A binder for this site on Halioglobus chorismate mutase has to engage a largely helical surface rich in arginine and acidic residues, with few hydrophobic side chains among them. Such groups are costly to remove from water unless they find polar partners, although their aliphatic stems offer some nonpolar surface.

The target sequence was: MKLLSIIVFSLLLPLHASADELPRNLFESINERLHYMEDVALFKAVNYLPIENVQREEVVIEQSKRAAFERGLNPQSIESFFRVQIGIAKAIQFRYRADLLSEPVPKEPVDLNDVIRPELLRLGDEIVSRISDYLTRHGSFDQVPFTEFEAIITVRYVTAAEKQRLFEALKEVEPL

The starting design, a 75-residue minibinder, was: MRRAYEYSPEMFRAAALFADAWFDLNEGDDDPGSPEGIEEYFELLDEFLEAYENGKGPDPREQLERYMEAVRERR

This is the structural model for those sequences.
């Protein structure tokens, strides 16, 4: 009787430790990937490159779907999430590029191909891995408050509405 | 097929360099965003990364140049 009561009480205690079960590392990876978008935009501005490259964007989407499938995630649900993330990434780049017209930055850009794109690939894979890890342990993002996500996404040029849209797309990622 | 989550930092660099070279090769002549283009992209990427890993050269850029020359010769 006493041992069963202790076990039941111990199982309830983890439910009160919700802060330790939040996917903060995932949110940090999303923020870090978005944080590169100013460096991308600066490089593109200096080299007279367009911000939008639909063909490369489709390859990024397919890479995320491959990574998702390999980790037991529904590829279409990951596609929806990455399309929102790419849209926000482009919005950051357009907004920063507009500011560069009036406030030039006196620095050489970090190399897009040698430095930035390898990191974007790594972070994209890390994001998918961390989504899979969280869903494996917790089943869904339903217990994750938006306020915890919003607090970690601190990158410039992202609106509250865009953060909400990205968070809703994240919550719709599902297992195979 | 090569899983991205098994990549070292050097493999991610090699993959990024491959993507850039592949889009340069296909600039203006194909639709790399089509289903066929995407399938070719990943087939060639997987071949390149396997060859790079087996060769373990000091610079993936040099290995990529030799690989892309061989790809152009096949076309």
């Amino acid at each position: 009787m006493k041992l069963l009561s202790i076990i039941v009480f111990s199982l309830l205690l983890p439910l009160h430790a919700s802060a330790d079960e939040l996917p903060r590392n995932l949110f940090e990876s999303i923020n870090e990937r978005l944080h590169y978008m100013e460096d991308v935009a600066l490089f593109k501005a200096v080299n007279y490159l367009p911000i939008e490259n639909v063909q490369r964007e489709e390859v990024v989407i397919e890479q995320s779907k491959r990574a998702a499938f390999e980790r037991g995630l529904n590829p279409q649900s990951i596609e929806s999430f990455f399309r929102v993330q790419i849209g926000i990434a482009k919005a950051i780049q357009f907004r920063y590029r507009a500011d560069l017209l009036s406030e030039p930055v006196p620095k050489e850009p970090v190399d897009l191909n040698d430095v930035i794109r390898p990191e974007l690939l790594r972070l994209g894979d890390e994001i998918v891995s961390r989504i899979s890890d969280y869903l494996t342990r917790h089943g869904s993002f339903d217990q994750v408050p938006f306020t915890e996500f919003e607090a970690i996404i601190t990158v410039r040029y992202v609106t509250a509405a865009e953060k909400q849209r990205l968070f809703e797309a994240l919550k719709e990622v599902e297992p195979l | 097929m090569r899983r991205a989550y098994e990549y070292s930092p050097e493999m991610f660099r090699a993959a990024a360099l491959f993507a850039d070279a592949w889009f340069d090769l296909n600039e203006g002549d194909d639709d790399p965003g089509s289903p066929e283009g995407i399938e070719e992209y990943f087939e060639l990427l997987d071949e390149f990364l396997e060859a790079y890993e087996n060769g373990k050269g000091p610079d993936p850029r040099e290995q990529l140049e030799r690989y892309m020359e061989a790809v152009r010769e096949r076309r």

All structures were modelled, and the effects on binding are estimates that have not been tested experimentally.

Initially, the binder's N-terminal loop lay against target E70 and R71. Its first helix ran from F12, on target L121, R122 and D125, to F23, on target Q55, R56 and V59, while its second covered target E58, V59, E62, Q63 and R66. Each mutant was made from the best design so far, termed the template, and compared with it.

Bearing A4S, the binder was predicted to bind far less strongly. Its A4, in the N-terminal loop, had only grazed target Q63, E70 and D125, and the mutant could not be placed reliably on the target. The added hydroxyl may have been shielded from water without gaining a partner, although such slight contacts hardly explained so large a loss.

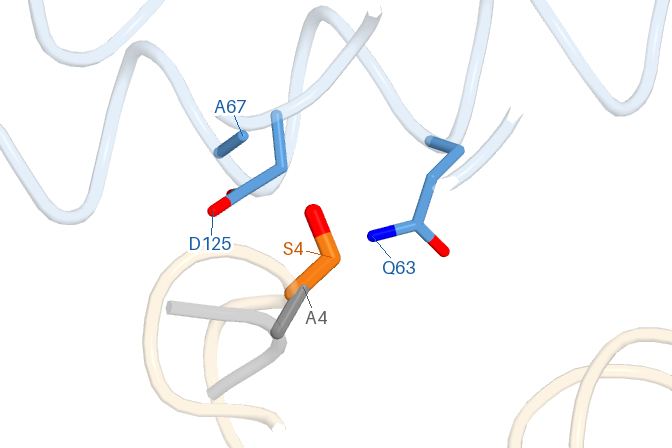
A4S is overlaid on the template's pose near target Q63, A67 and D125, with the old side chain gray, the new one orange and target residues blue. Throughout, dashed lines are the polar contacts of just the one model drawn; the discussion ignores those that don't recur across predictions.

Incorporating A4P+I38F+F42I+D46E was expected to reduce affinity sharply. In the binder's second helix, I38 had rested on target E58 and E62, F42 on E62, Q63 and R66, and D46 had paired with R66. No dependable complex emerged. Reshaping these residues together may have spoiled the fit, but proline's restriction of the loop could also have contributed.

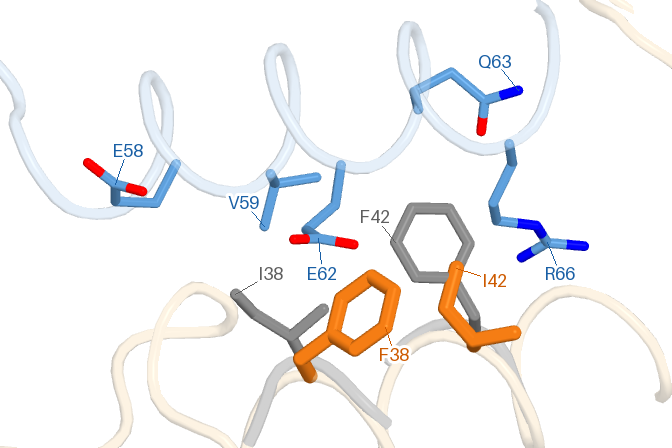
I38F and F42I are overlaid on the template's pose beside target E58, V59, E62, Q63 and R66.

With M1F+F42Y, binding would probably be severely compromised. Binder M1 had lain at the fringe of target R66 and E70, whereas F42 was well within the interface. The mutant's position was uncertain, so neither terminal bulk nor the new tyrosine hydroxyl could be singled out.

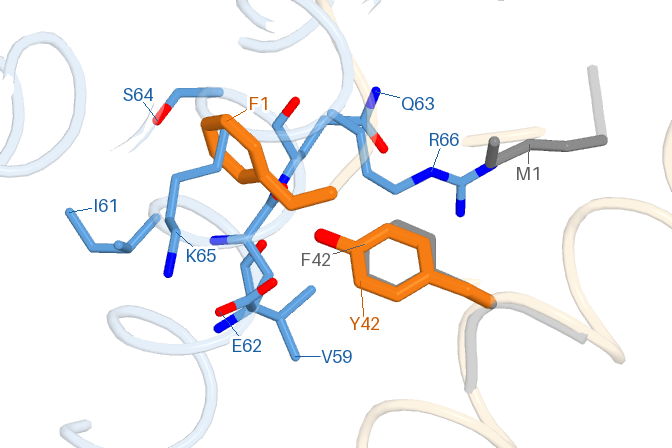
F42Y and M1F are superimposed on the template's pose near target V59, E62, Q63 and R66.

The M1R+F42Y mutant was modelled as binding much more loosely, again without a settled orientation. Since very different N-terminal residues gave the same result, suspicion fell on the shared F42Y, whose hydroxyl may have been poorly accommodated beside target E62, Q63 and R66. It was never tested alone.

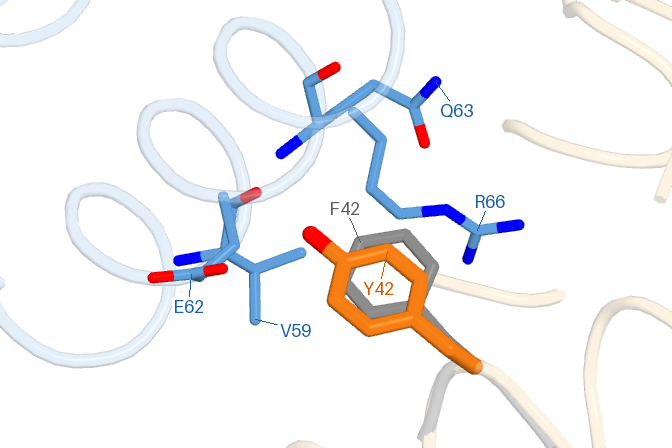
F42Y is overlaid on the template's pose among target V59, E62, Q63 and R66.

The computed outcome of L17N+A19H+D20E+F23E was a marked destabilization of the complex. In the binder's first helix, L17 and A19 had been peripheral, but D20 had formed salt bridges with target R56 and R117, and F23 had covered Q55, R56 and V59. No reliable arrangement was found. Plausibly, glutamate at 23 could not replace the ring's nonpolar contact, while the longer acid at 20 disturbed the ion pairs.

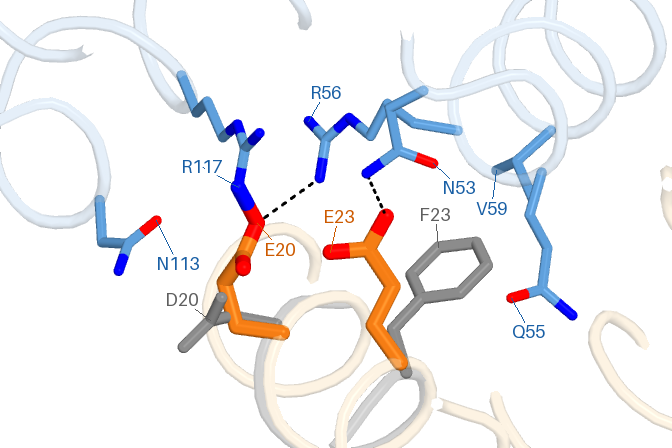
D20E and F23E are shown with target Q55, R56, V59, N113 and R117.

Carrying F12E+F23H, the binder had a far lower predicted affinity and no well-defined placement. Both phenylalanines of its first helix had been exchanged for polar residues. This presumably weakened the packing on target L121 and V59, and may have put a carboxylate uncomfortably near target D125.

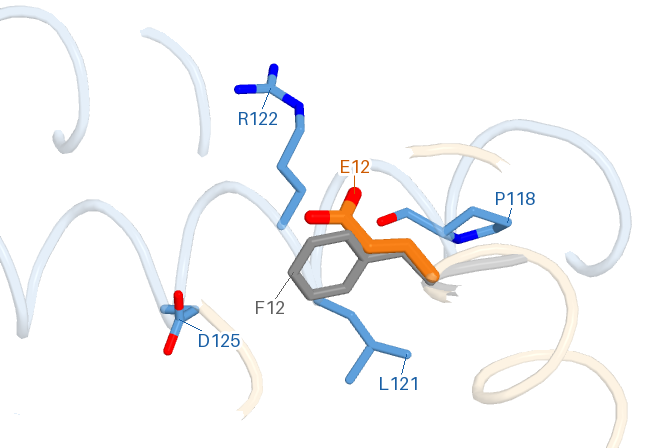
F12E is superimposed on the template's pose beside target P118, L121, R122 and D125.

Introducing R2W+F23Y was expected to reduce affinity. Binder R2, a loop residue, had made no persistent contact, while F23 had lain on target Q55, R56 and V59. The mutant's pose was uncertain, but the loss was smaller than with the other position 23 mutants. Retaining a six-membered ring may have helped, although the accompanying substitutions differed.

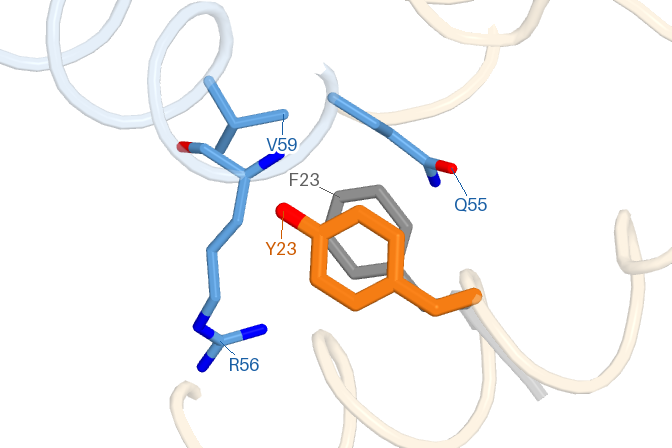
F23Y is shown against target Q55, R56 and V59.

If F12M+D46T were made, binding would probably be greatly impaired. The modelled mutant did not dock convincingly. Methionine lacks the flat face that binder F12 had presented to target L121 and R122, and threonine cannot reproduce the salt bridge from binder D46 to target R66, so either loss might have been responsible.

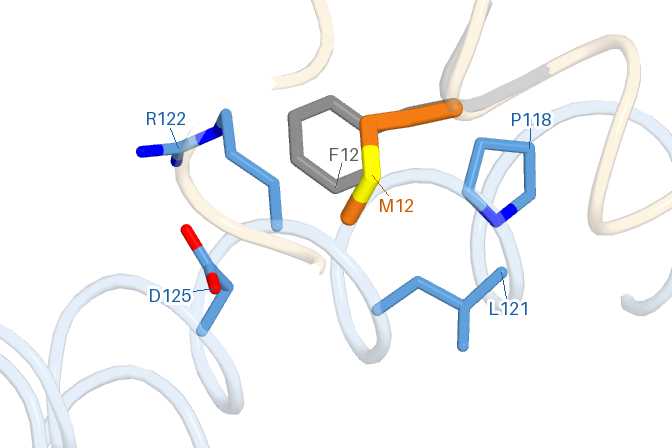
F12M is overlaid on the template's pose near target P118, L121, R122 and D125.

Once D30V was introduced, the binder was predicted to bind more tightly, and this mutant became the template. Neither residue at this loop position touched the target consistently, so contacts did not explain the gain. Valine may have restricted the loop, or removing a charge from an acidic stretch may have eased repulsion.

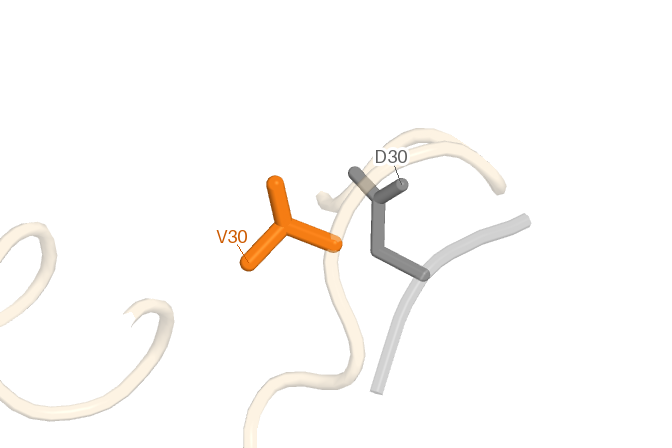
D30V is shown with no target residue close enough to be drawn.

R3H+F12L strongly destabilized the predicted complex, leaving its geometry unresolved. Binder R3 had rested on target E70, and F12 on L121 and R122. As with methionine, the result suggested that hydrophobicity alone might not suffice at position 12, though R3H remained an alternative cause.

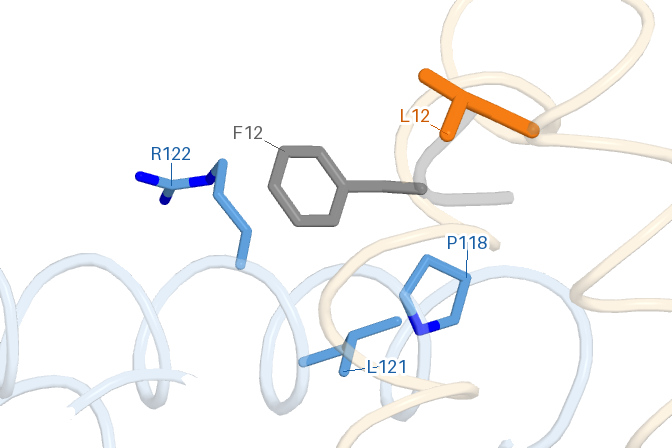
F12L is overlaid on the template's pose beside target P118, L121 and R122.

Bearing Y5W+R13E+D20K+F42L, the binder was computed to bind far less strongly, in no trustworthy orientation. Binder Y5 had lain on target R71, R13 had brushed D114 and P118, and F42 had covered V59, E62, Q63 and R66. The evident chemical liabilities were the charge reversals, which would set lysine against target R56 and R117, the former partners of binder D20, and glutamate near target D114.

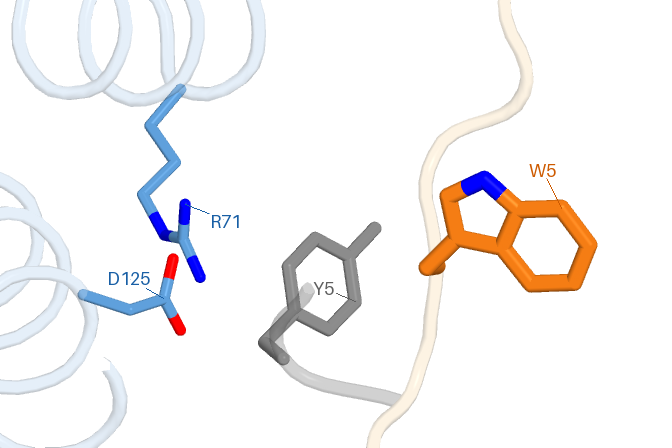
Y5W is superimposed on the template's pose near target R71 and D125.

Incorporating F12L+I38F was expected to lower affinity substantially. The binder lost its ring against target L121 and R122 and gained one where I38 had met target E58 and E62, and the models gave no secure placement. Both substitutions had appeared in earlier losing mutants, so their effects remained entangled.

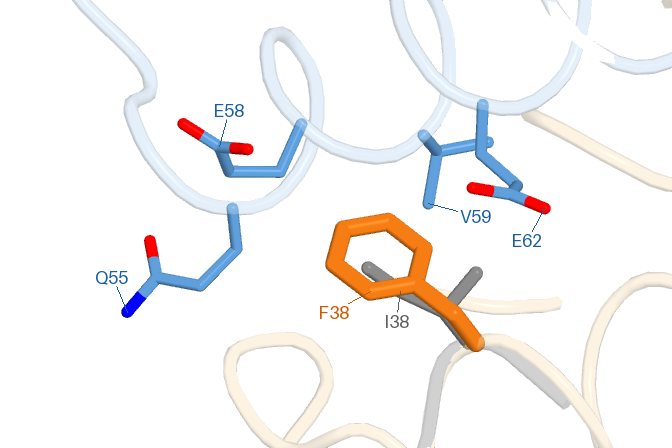
I38F is overlaid on the template's pose with target Q55, E58, V59 and E62.

With Y5S+A19E, binding would probably be improved, and both substitutions were carried forward. Binder A19 had scarcely reached target R56, whereas E19 formed a salt bridge with it. Binder S5 gave up the tyrosine's packing on target R71 but kept its backbone hydrogen bond to D125. Elsewhere, binder F12 gained contact with target P118, and binder R13 paired with target D114. The second acid at R56 offered a plausible explanation, but was not isolated.

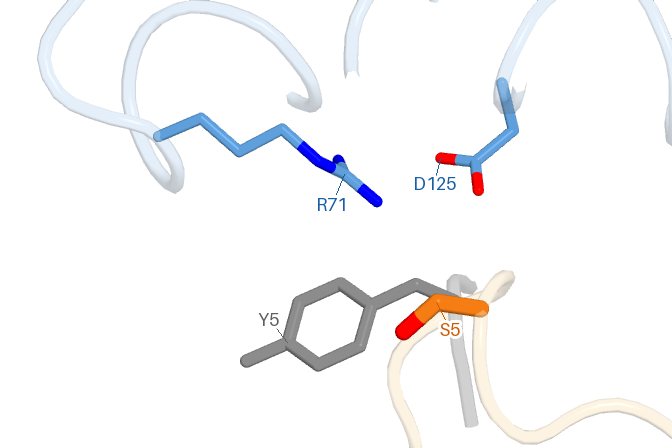
Y5S is shown with target R71 and D125.

The F12W+P32V mutant was modelled as binding far more loosely, and its position was indeterminate. Binder F12 had fitted against target P118, L121 and R122, and loop residue P32 against Q55. The larger indole, or a loop freed from proline's constraint, may have been difficult to accommodate in this template.

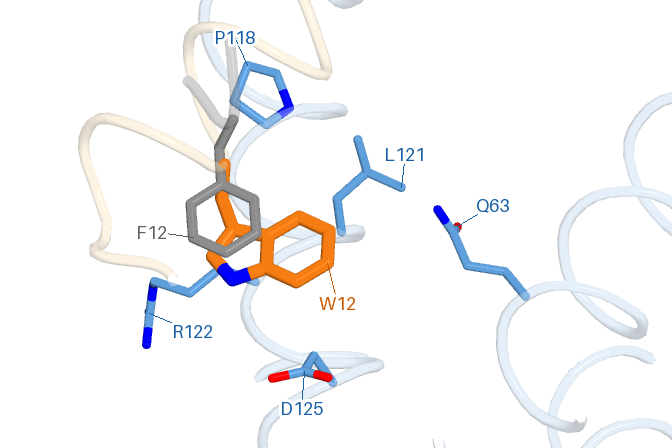
F12W is overlaid on the template's pose among target Q63, P118, L121, R122 and D125.

The predicted outcome of S5T+D31S+F42E+R61S was a much less stable complex, with no reliable structure. Binder S5 had bonded through its backbone to target D125, and D31 had only skirted Q55. More damaging, perhaps, F42E replaced a ring with a carboxylate beside target E62, while R61S removed the salt bridge from the binder's third helix to target D114.

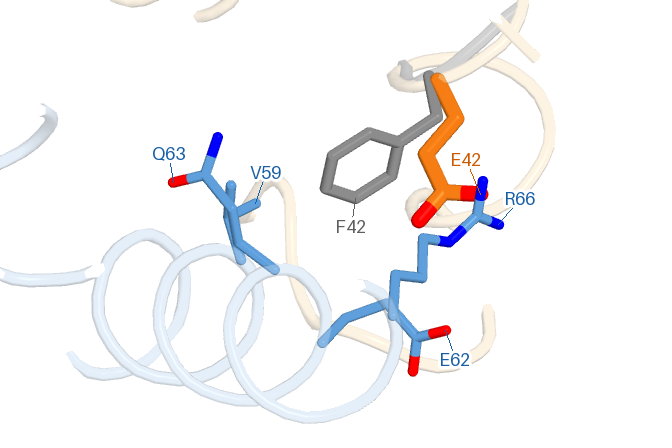
F42E is superimposed on the template's pose beside target V59, E62, Q63 and R66.

Carrying R3L+A4I, the binder was predicted to bind more strongly, and it became the next template. Binder L3 lay against target E70, which R3 had by then only brushed. Binder A4 had contacted target D125 alone, whereas I4 also reached R66 and A67 and made a backbone hydrogen bond to E70. Binder S5 likewise bonded to E70 through its backbone and I38 gained target V59, although F12 lost target P118. The two aliphatic residues seemed to seat the loop more closely, consistent with the poor showing of serine at position 4.

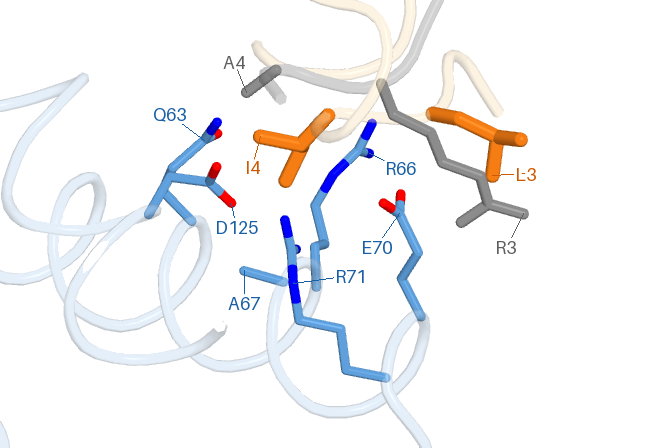
A4I and R3L are shown with target Q63, R66, A67, E70, R71 and D125.

Introducing F12W alone was expected to reduce affinity. Binder W12 touched the same target residues as F12, namely L121, R122 and D125, so the larger ring recruited no new partner. The contacts did not account for the loss.

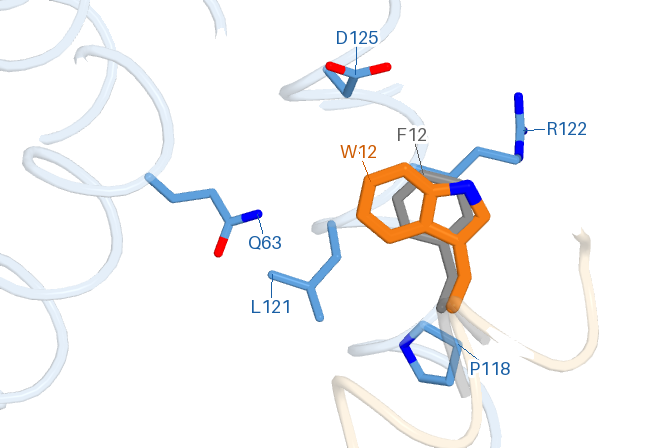
F12W is shown against target Q63, P118, L121, R122 and D125.

If F12W+P32V+L44F+L64A were made, binding would probably be improved, and this mutant replaced the template. Binder W12 retained target L121, R122 and D125, and V32 retained Q55, while binder I4 lost D125. Binder positions 44 and 64, in the second and third helices, had no sustained target contact before or after. Since F12W had been unfavorable alone, and with P32V on an earlier template, the gain may have reflected repacking within the binder, but no single substitution could be credited.

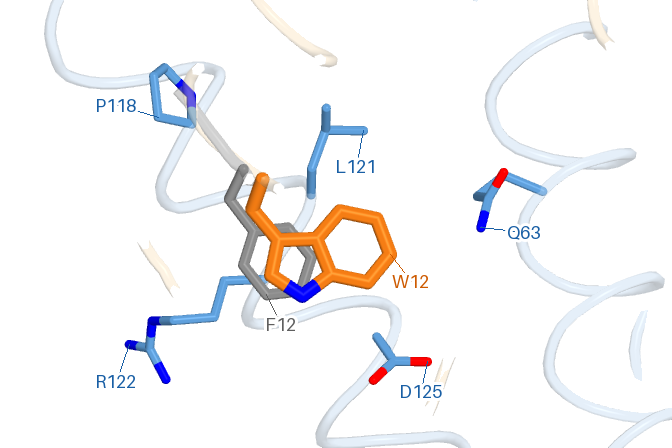
F12W is shown in the quadruple mutant with target Q63, P118, L121, R122 and D125.

This last design, R3L+A4I+Y5S+F12W+A19E+D30V+P32V+L44F+L64A, was the best overall, with a confidently modelled interface and predicted binding far stronger than at the start.

Its sequence was: MRLISEYSPEMWRAAALFEDAWFDLNEGDVDVGSPEGIEEYFEFLDEFLEAYENGKGPDPREQAERYMEAVRERR

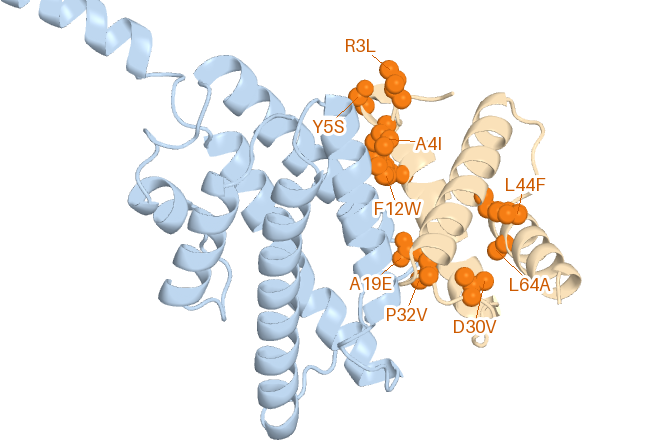
The whole final complex is shown with the target pale blue, the binder pale orange and side chains that differ from the start as orange spheres.

Taken together, the predictions favored nonpolar packing supported by well-placed acids. The preferred binder had phenylalanines at 23 and 42, with I38 and Y41, around target V59, and an aromatic residue at 12 against target L121 and R122, where tryptophan succeeded only in one combination. Acids at binder positions 19 and 20 paired with target R56, and aspartate at 46 with target R66. Aliphatic residues at 3 and 4, followed by serine, held the binder's loop against target R66, A67 and E70, while valine was preferred to aspartate at 30, away from the contacts. The predictions argued against serine at 4 and, less directly because these substitutions came in groups, against polar residues at 12, 23 or 42, aliphatic ones at 12 or 42, phenylalanine at 38 and positive charge at 20.